Scientist: The target is a nuclear transport factor 2 family protein from an unclassified Streptomyces.

Target sequence: MHRDRRAALDTVADAFGRAWTDGAWDAYFALYADDFVFEFPSPPLTGRWTGREAVEHRDRWRAMFEAGRLTTTGEDLRLYDGSWVVTCNHGEGVLRGKPYKGLLTSVFHRIDERGRIVEYREFLGGLTKPV

Starting nanobody, numbered sequentially along the chain: QVQLVESGGGLVRPGGSLRLSCAASGSILRFDILGWYRQAPGKQRELVARITINGVTKYADSVKGRFTISRDNAKNAVYLQMNSLKPEDTAVYYCNAFSFLEGFKDYWGQGTQVTVSS

Predicted starting complex, target first:
């Protein structure tokens, strides 16, 4: 892996982590290219957006974190392949008033040659038993 | 099926105020985000303001300081207070409700016209 690309991928993954940890969403969103794909490709939640719709749904995803509906509480694994960084994360949530643990996510970020995010792809794991 | 019905639109002079209301036919607590969008002729629909179930708000830059979104869970209603109105605020305003866990599902009202003109 090229050293500059690895550093750019780490910048992206770290900013994503600070967004849910510290609420630093504006700093994370500033890393995106003007055009990007925002995608949840598999059930239980599916959608794929580009252009204005990607910006809108990215904001809606931020709003879900800010509302405390679903949260990411830690990064368990970070993997690299070419222009991709993948973080595997764990979290918690409140669904219909009941807390639960064991939400697992895999989040794929792809960057362009300038180090800007051009794709966000998230696999949201199934809900586990309530706490 | 939830129905959203907007009201409170009309004609107003620049500098005036309007209050838009959106009444839901069922509980708004099922939605993660409630919002107001607007669409002027020949333009794409744009977000004006949104509010989460726990009251976190966001506004378009063009309306910050002039518009206030609020929600009333007991009345299943969402509101947009629009102050210091400008001709560029002229548009059809739509109420929106969004559910993340229903599969990124949007519910839209029919729209209410706001016209700001001398």

Colleague: All structures and binding effects here are model predictions, and experiments might show otherwise.

Scientist: What does p.Phe31Leu/p.Ile33Thr/p.Arg50Lys/p.Ile53Lys do to the nanobody?

Colleague: Predicted affinity falls sharply, and no reliable pose emerges. Phe31 has no steady contact, but Ile33 in CDR1 lies against target Arg60 and Ala63. In CDR2, Arg50 forms salt bridges with target Asp59 and Glu66, while Ile53 meets target Arg69, where lysine might be repelled.

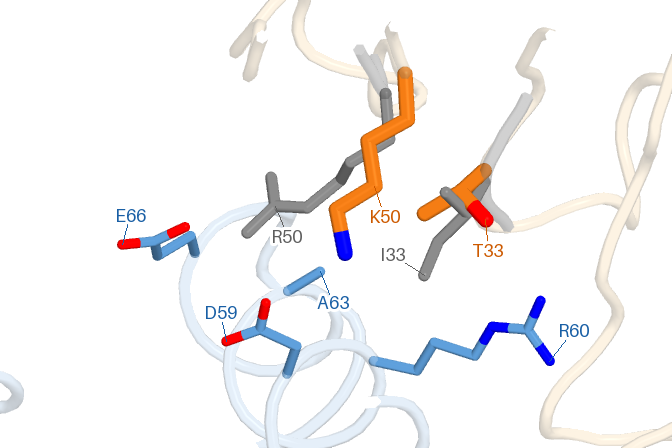
p.Arg50Lys/p.Ile33Thr near target Asp59, Arg60, Ala63 and Glu66, with old side chains gray, new ones orange and target residues blue. These views use one predicted model apiece and draw its polar contacts as dashes; the text follows the consensus of the predictions, so the two can differ.

Scientist: And p.Arg50Val/p.Phe100His?

Colleague: It is strongly disfavored by the calculation, with no dependable pose. Valine cannot make Arg50's salt bridges, and polar histidine may poorly replace CDR3's Phe100 among the target's hydrophobic Leu45, Trp61 and Met64.

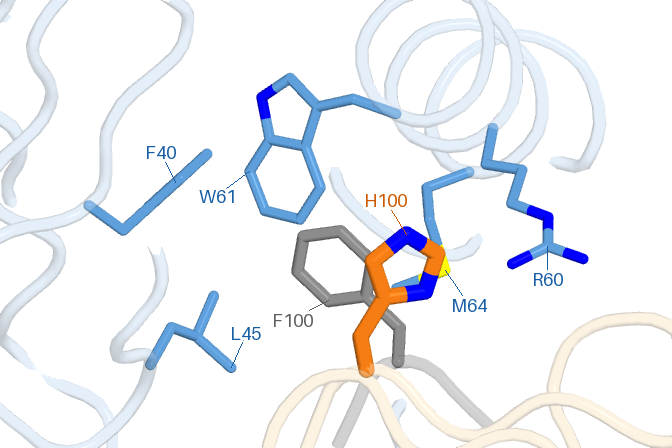
p.Phe100His with target Leu45, Trp61 and Met64.

Scientist: How about p.Leu29Val/p.Asn96Ser/p.Phe100Trp/p.Phe104Asp?

Colleague: That candidate comes out behind in the prediction. Trp100 reaches more target residues, but Asp104 only grazes target Thr46, giving up phenylalanine's hold on Phe40, Leu45 and Trp49 there. Ser96 loses the hydrogen bond to target Arg60, and Val29 adds little. Framework hydrogen bonds to target Arg52 and Arg60 also disappear.

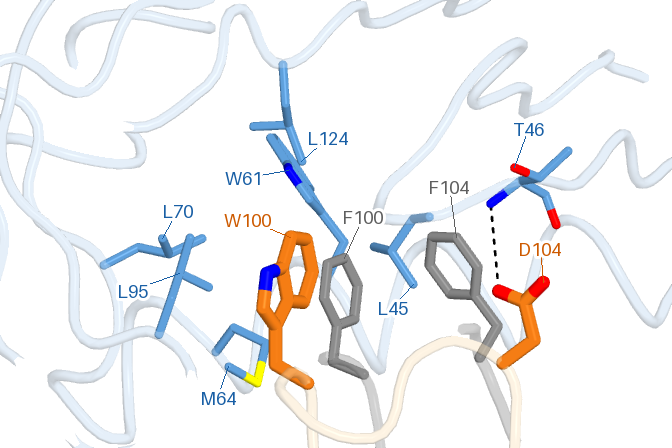
p.Phe100Trp/p.Phe104Asp with target Leu45, Thr46, Trp61 and Met64.

Scientist: What about p.Arg50Tyr/p.Phe98Tyr?

Colleague: It is predicted to be harmful. Tyr50 hydrogen-bonds to target Glu66, but both of Arg50's salt bridges go, as does the one from binder Lys58 to target Asp59. Tyr98 keeps target Arg60 but loses His57. The missing charge pairs may outweigh small gains elsewhere.

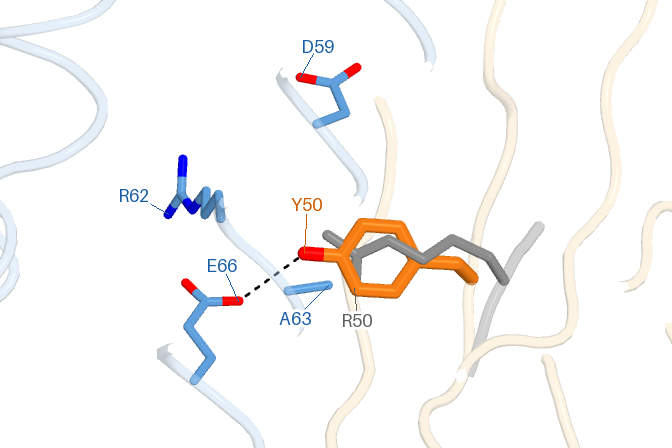
p.Arg50Tyr with target Asp59, Arg62, Ala63 and Glu66.

Scientist: And p.Lys58Tyr/p.Phe100Tyr?

Colleague: This pair is less likely to bind, by the model. Tyr58 forfeits the salt bridge to target Asp59 and finds no replacement. Tyr100 keeps phenylalanine's contacts and adds target Leu70, though burying its hydroxyl could carry a cost.

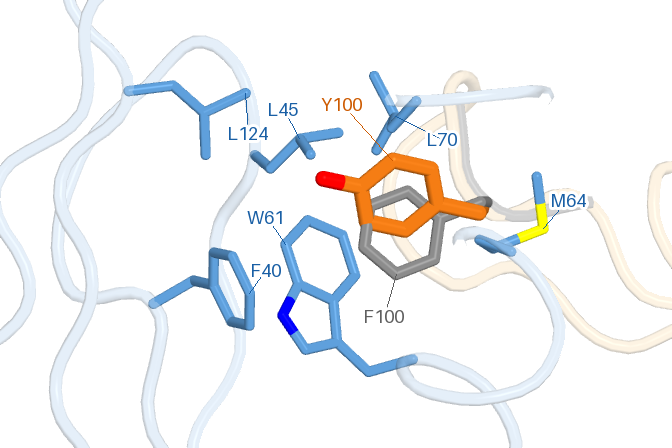
p.Phe100Tyr with target Leu45, Trp61, Met64 and Leu70.

Scientist: What happens with p.Phe31Trp/p.Asn54Met/p.Phe100Tyr/p.Asp106Ser?

Colleague: Predicted affinity falls steeply, and the placement is uncertain. Serine cannot keep the salt bridge from CDR3's Asp106 to target Arg60, a plausible cause. But Asn54, beside target Ala67, changes too, along with two aromatic residues.

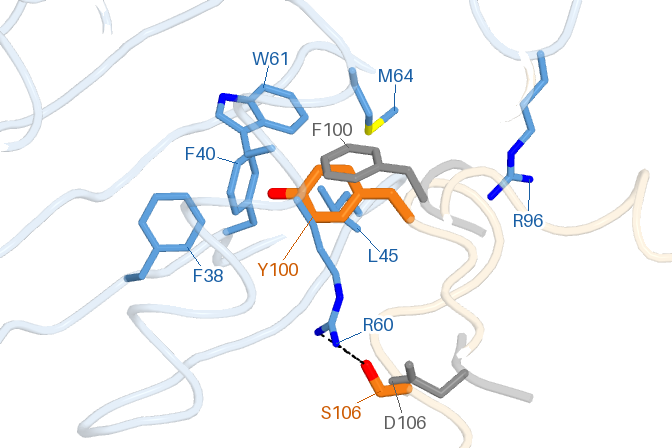
p.Phe100Tyr/p.Asp106Ser with target Leu45, Arg60, Trp61 and Met64.

Scientist: And p.Asp32Met/p.Phe98Gln?

Colleague: It comes out far behind in the prediction, without a trustworthy pose. Methionine removes the charge that pairs Asp32 with target Arg69, and glutamine removes the ring resting against target His57 and Arg60. Either loss could matter.

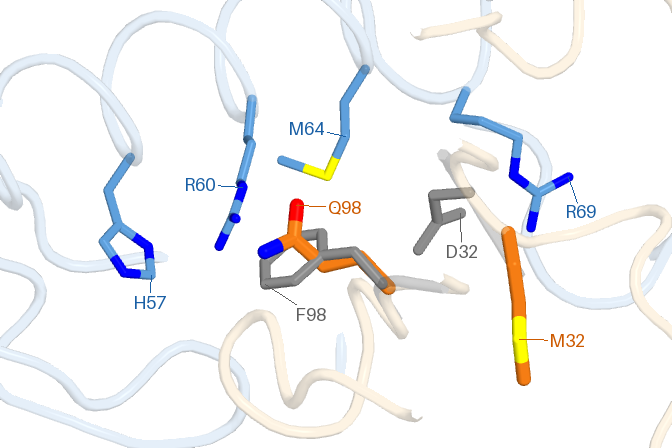
p.Phe98Gln/p.Asp32Met with target His57, Arg60, Met64 and Arg69.

Scientist: How does p.Leu101Val/p.Phe104Leu fare?

Colleague: It is favored by the calculation and becomes the best design so far. Leu104 retains target Phe40, Leu45 and Trp49, suggesting that a nonaromatic hydrophobe can serve there. Val101 leaves target Leu45 and Leu95 and only brushes the region around Arg69 and Val94. These thinner contacts don't explain the gain.

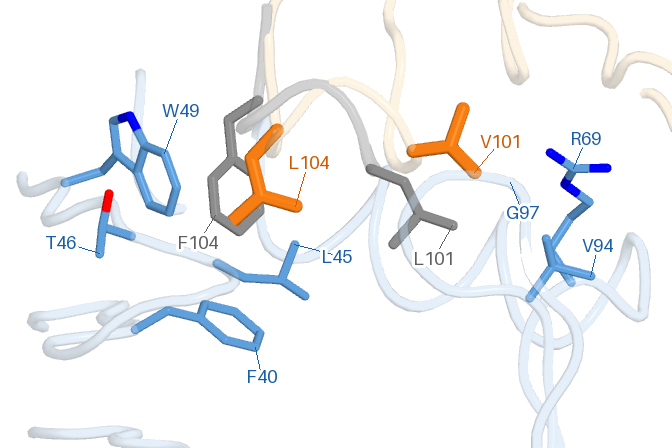
p.Phe104Leu/p.Leu101Val with target Phe40, Leu45, Trp49, Arg69 and Val94.

Scientist: On that design, what does p.Thr52Ser/p.Phe100Gly do?

Colleague: It is predicted to be very harmful. Phe100 nestles among target Leu45, Trp61, Met64 and Leu70, whereas glycine hardly reaches any of them, probably leaving a hydrophobic gap. Ser52 also loosens the contact with target Ala67.

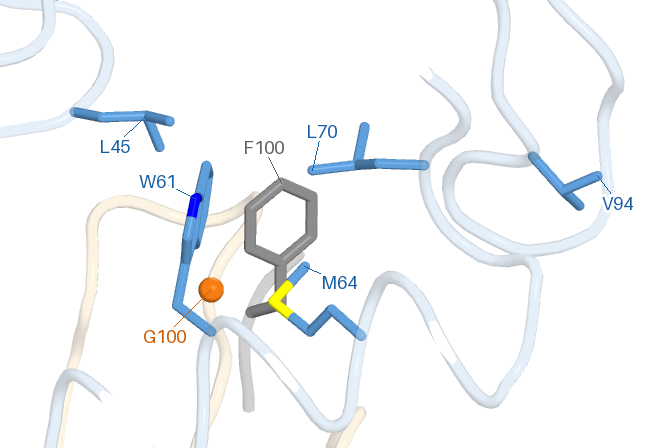
p.Phe100Gly with target Leu45, Trp61, Met64 and Leu70.

Scientist: And p.Arg50Ala/p.Phe98Leu/p.Phe100Tyr/p.Gly103Asp?

Colleague: It is much less likely to bind, by the model, which finds no convincing pose. Arg50's salt bridges and Phe98's ring go together, while a hydroxyl at 100 and a charge at 103 may sit badly near target Leu45.

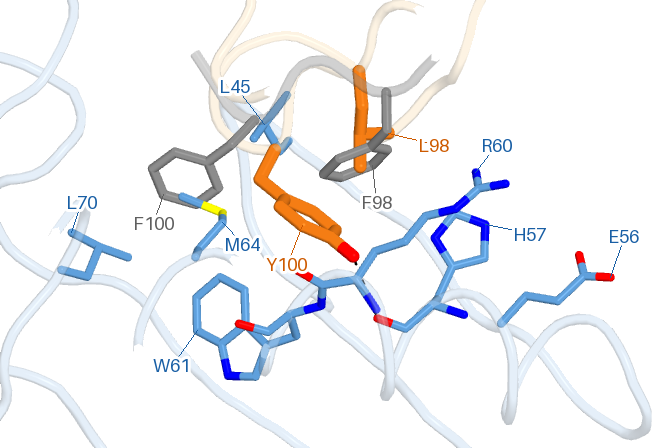
p.Phe100Tyr/p.Phe98Leu with target Leu45, His57, Arg60 and Trp61.

Scientist: What about p.Phe98Val/p.Leu104Thr?

Colleague: Predicted affinity falls a long way, with no settled pose. Valine may be too short to span target His57 and Arg60, and threonine too small and polar for target Phe40, Leu45 and Trp49.

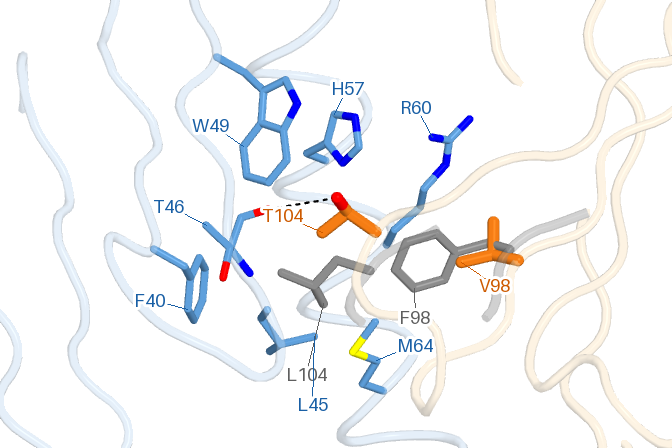
p.Leu104Thr/p.Phe98Val with target Phe40, Leu45, Trp49, His57 and Arg60.

Scientist: And p.Asn54Trp/p.Phe98Gln/p.Phe100Tyr/p.Leu104Tyr?

Colleague: The calculation heavily disfavors it and cannot place it reliably. Asn54 hydrogen-bonds to the backbone of target Ala67, which bulky tryptophan may disrupt. Three hydrophobic CDR3 contacts also become more polar, so the cause can't be singled out.

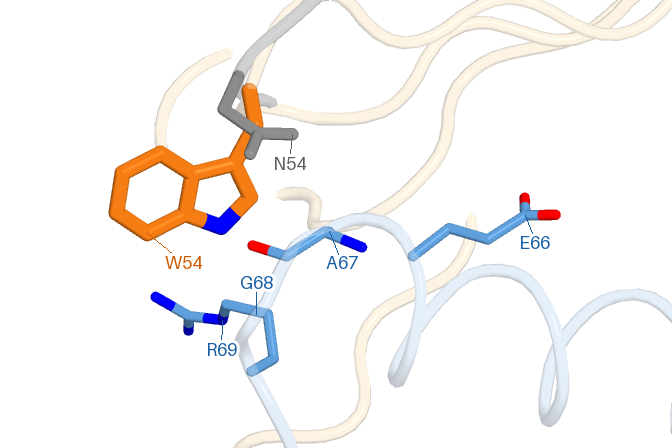
p.Asn54Trp laid onto the earlier design's pose, with target Glu66, Ala67, Gly68 and Arg69.

Scientist: How about p.Ile28Leu/p.Leu34Met/p.Val101Phe/p.Leu104Phe?

Colleague: This candidate comes out ahead in the prediction and is now the best design so far. Phe101 lies against target Arg69, Leu70 and Leu95, where valine made only glancing contacts. The restored Phe104 adds target Thr46 and Gly47 to leucine's partners, and framework Tyr37 regains a hydrogen bond to target Glu56. Fuller hydrophobic coverage is a likely reason, though indirect effects from Leu28 and Met34, neither in steady contact, remain possible.

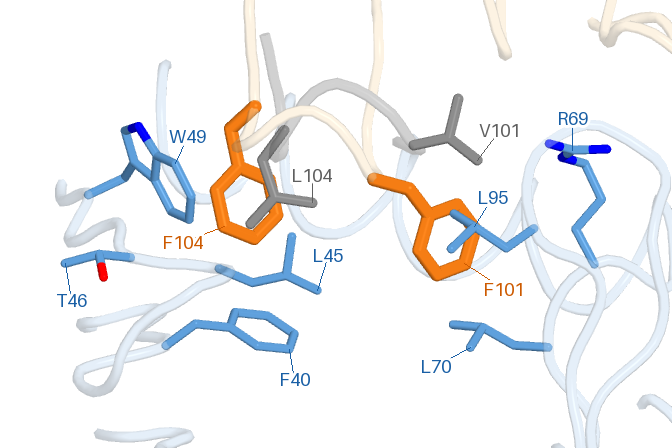
p.Leu104Phe/p.Val101Phe with target Phe40, Leu45, Trp49, Arg69, Leu70 and Leu95.

Scientist: From there, what does p.Phe100Tyr/p.Asp106Arg do?

Colleague: It is predicted to be severely harmful, leaving no credible pose. Arg106 replaces a salt bridge to target Arg60 with likely repulsion, and Tyr100 again brings a hydroxyl to hydrophobic surroundings.

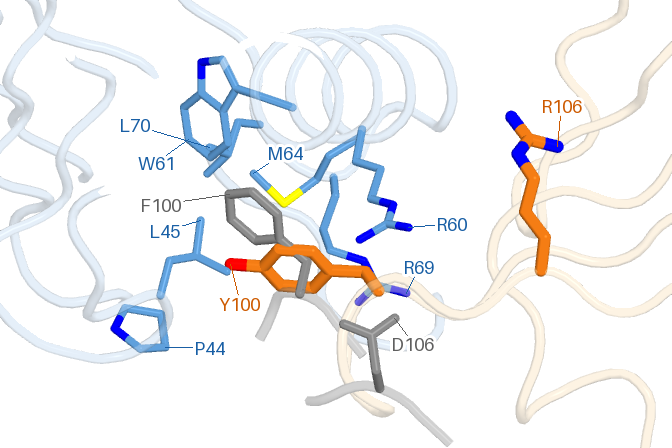
p.Phe100Tyr/p.Asp106Arg with target Leu45, Arg60, Trp61 and Met64.

Scientist: And p.Thr52Val/p.Gly103Ser?

Colleague: Predicted affinity rises, making this the best design so far. Val52 shifts from target Ala67 to Ala63, a suitably nonpolar partner. Ser103 hydrogen-bonds to the backbone of target Thr46, which glycine only skimmed. Together they apparently outweigh losing the Arg50 salt bridge to target Glu66 and the Asn54 hydrogen bond to target Ala67.

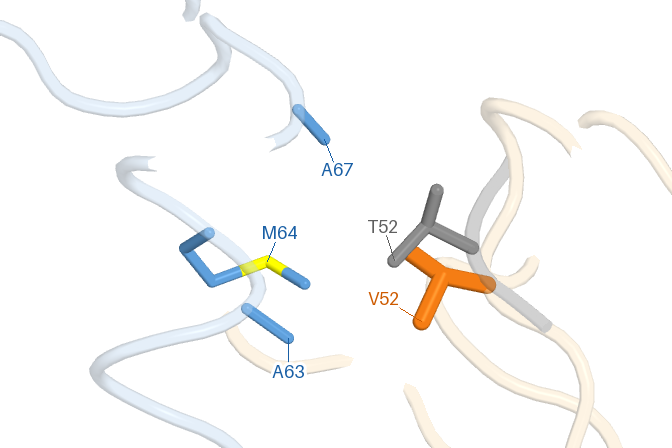
p.Thr52Val with target Ala63, Met64 and Ala67.

Scientist: What about p.Arg30Asp/p.Ser99Leu?

Colleague: It is predicted to be harmless, but brings no clear gain and isn't kept. Neither position makes steady contact with the target, before or after.

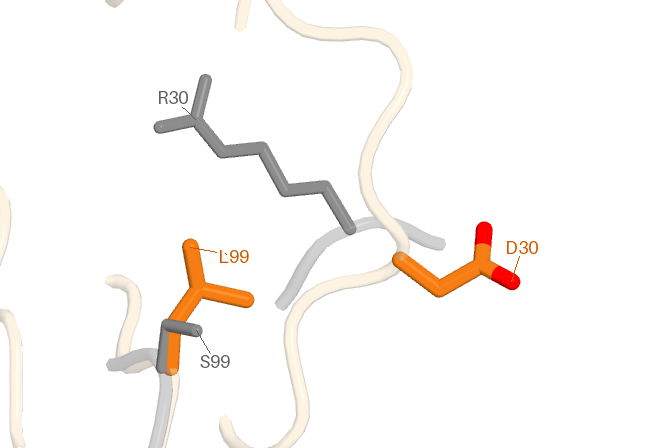
p.Arg30Asp/p.Ser99Leu, with no target residue close enough to be drawn.

Scientist: Which design is best overall?

Colleague: The one carrying p.Ile28Leu/p.Leu34Met/p.Thr52Val/p.Leu101Phe/p.Gly103Ser, with Phe104 back as it began. It is far ahead of the start in the prediction, with a confidently modelled interface.

Its sequence: QVQLVESGGGLVRPGGSLRLSCAASGSLLRFDIMGWYRQAPGKQRELVARIVINGVTKYADSVKGRFTISRDNAKNAVYLQMNSLKPEDTAVYYCNAFSFFESFKDYWGQGTQVTVSS

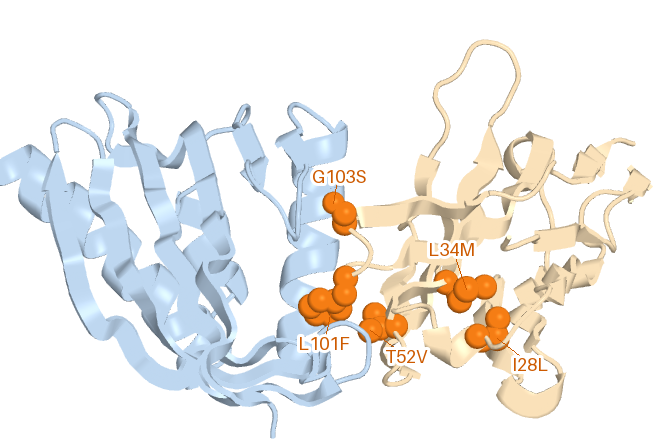
The whole final complex, target pale blue and binder pale orange, with side chains that differ from the start as orange spheres.

Scientist: So what does this target want from a binder?

Colleague: The predictions favor a hydrophobic CDR3 surrounded by matched charges, though every swap came with others, so single positions are inferences. Binder Phe100 covers target Leu45, Trp61, Met64 and Leu70, Phe101 reaches target Leu70 and Leu95, and phenylalanine or leucine at 104 covers target Phe40 and Trp49. Target Arg60 is held by binder Phe98's ring, Asp106's charge and hydrogen bonds from Tyr37 and Asn96. Binder Asp32 pairs with target Arg69, and binder Arg50 and Lys58 with target Asp59. At the edges, a small nonpolar residue at 52 and serine at 103 appear to fit.

The predictions argue against removing or reversing those charges, or putting small or polar side chains at 98, 100 or 104. Even the candidates with tyrosine or tryptophan at 100 all fall behind, so phenylalanine is the best-supported choice there.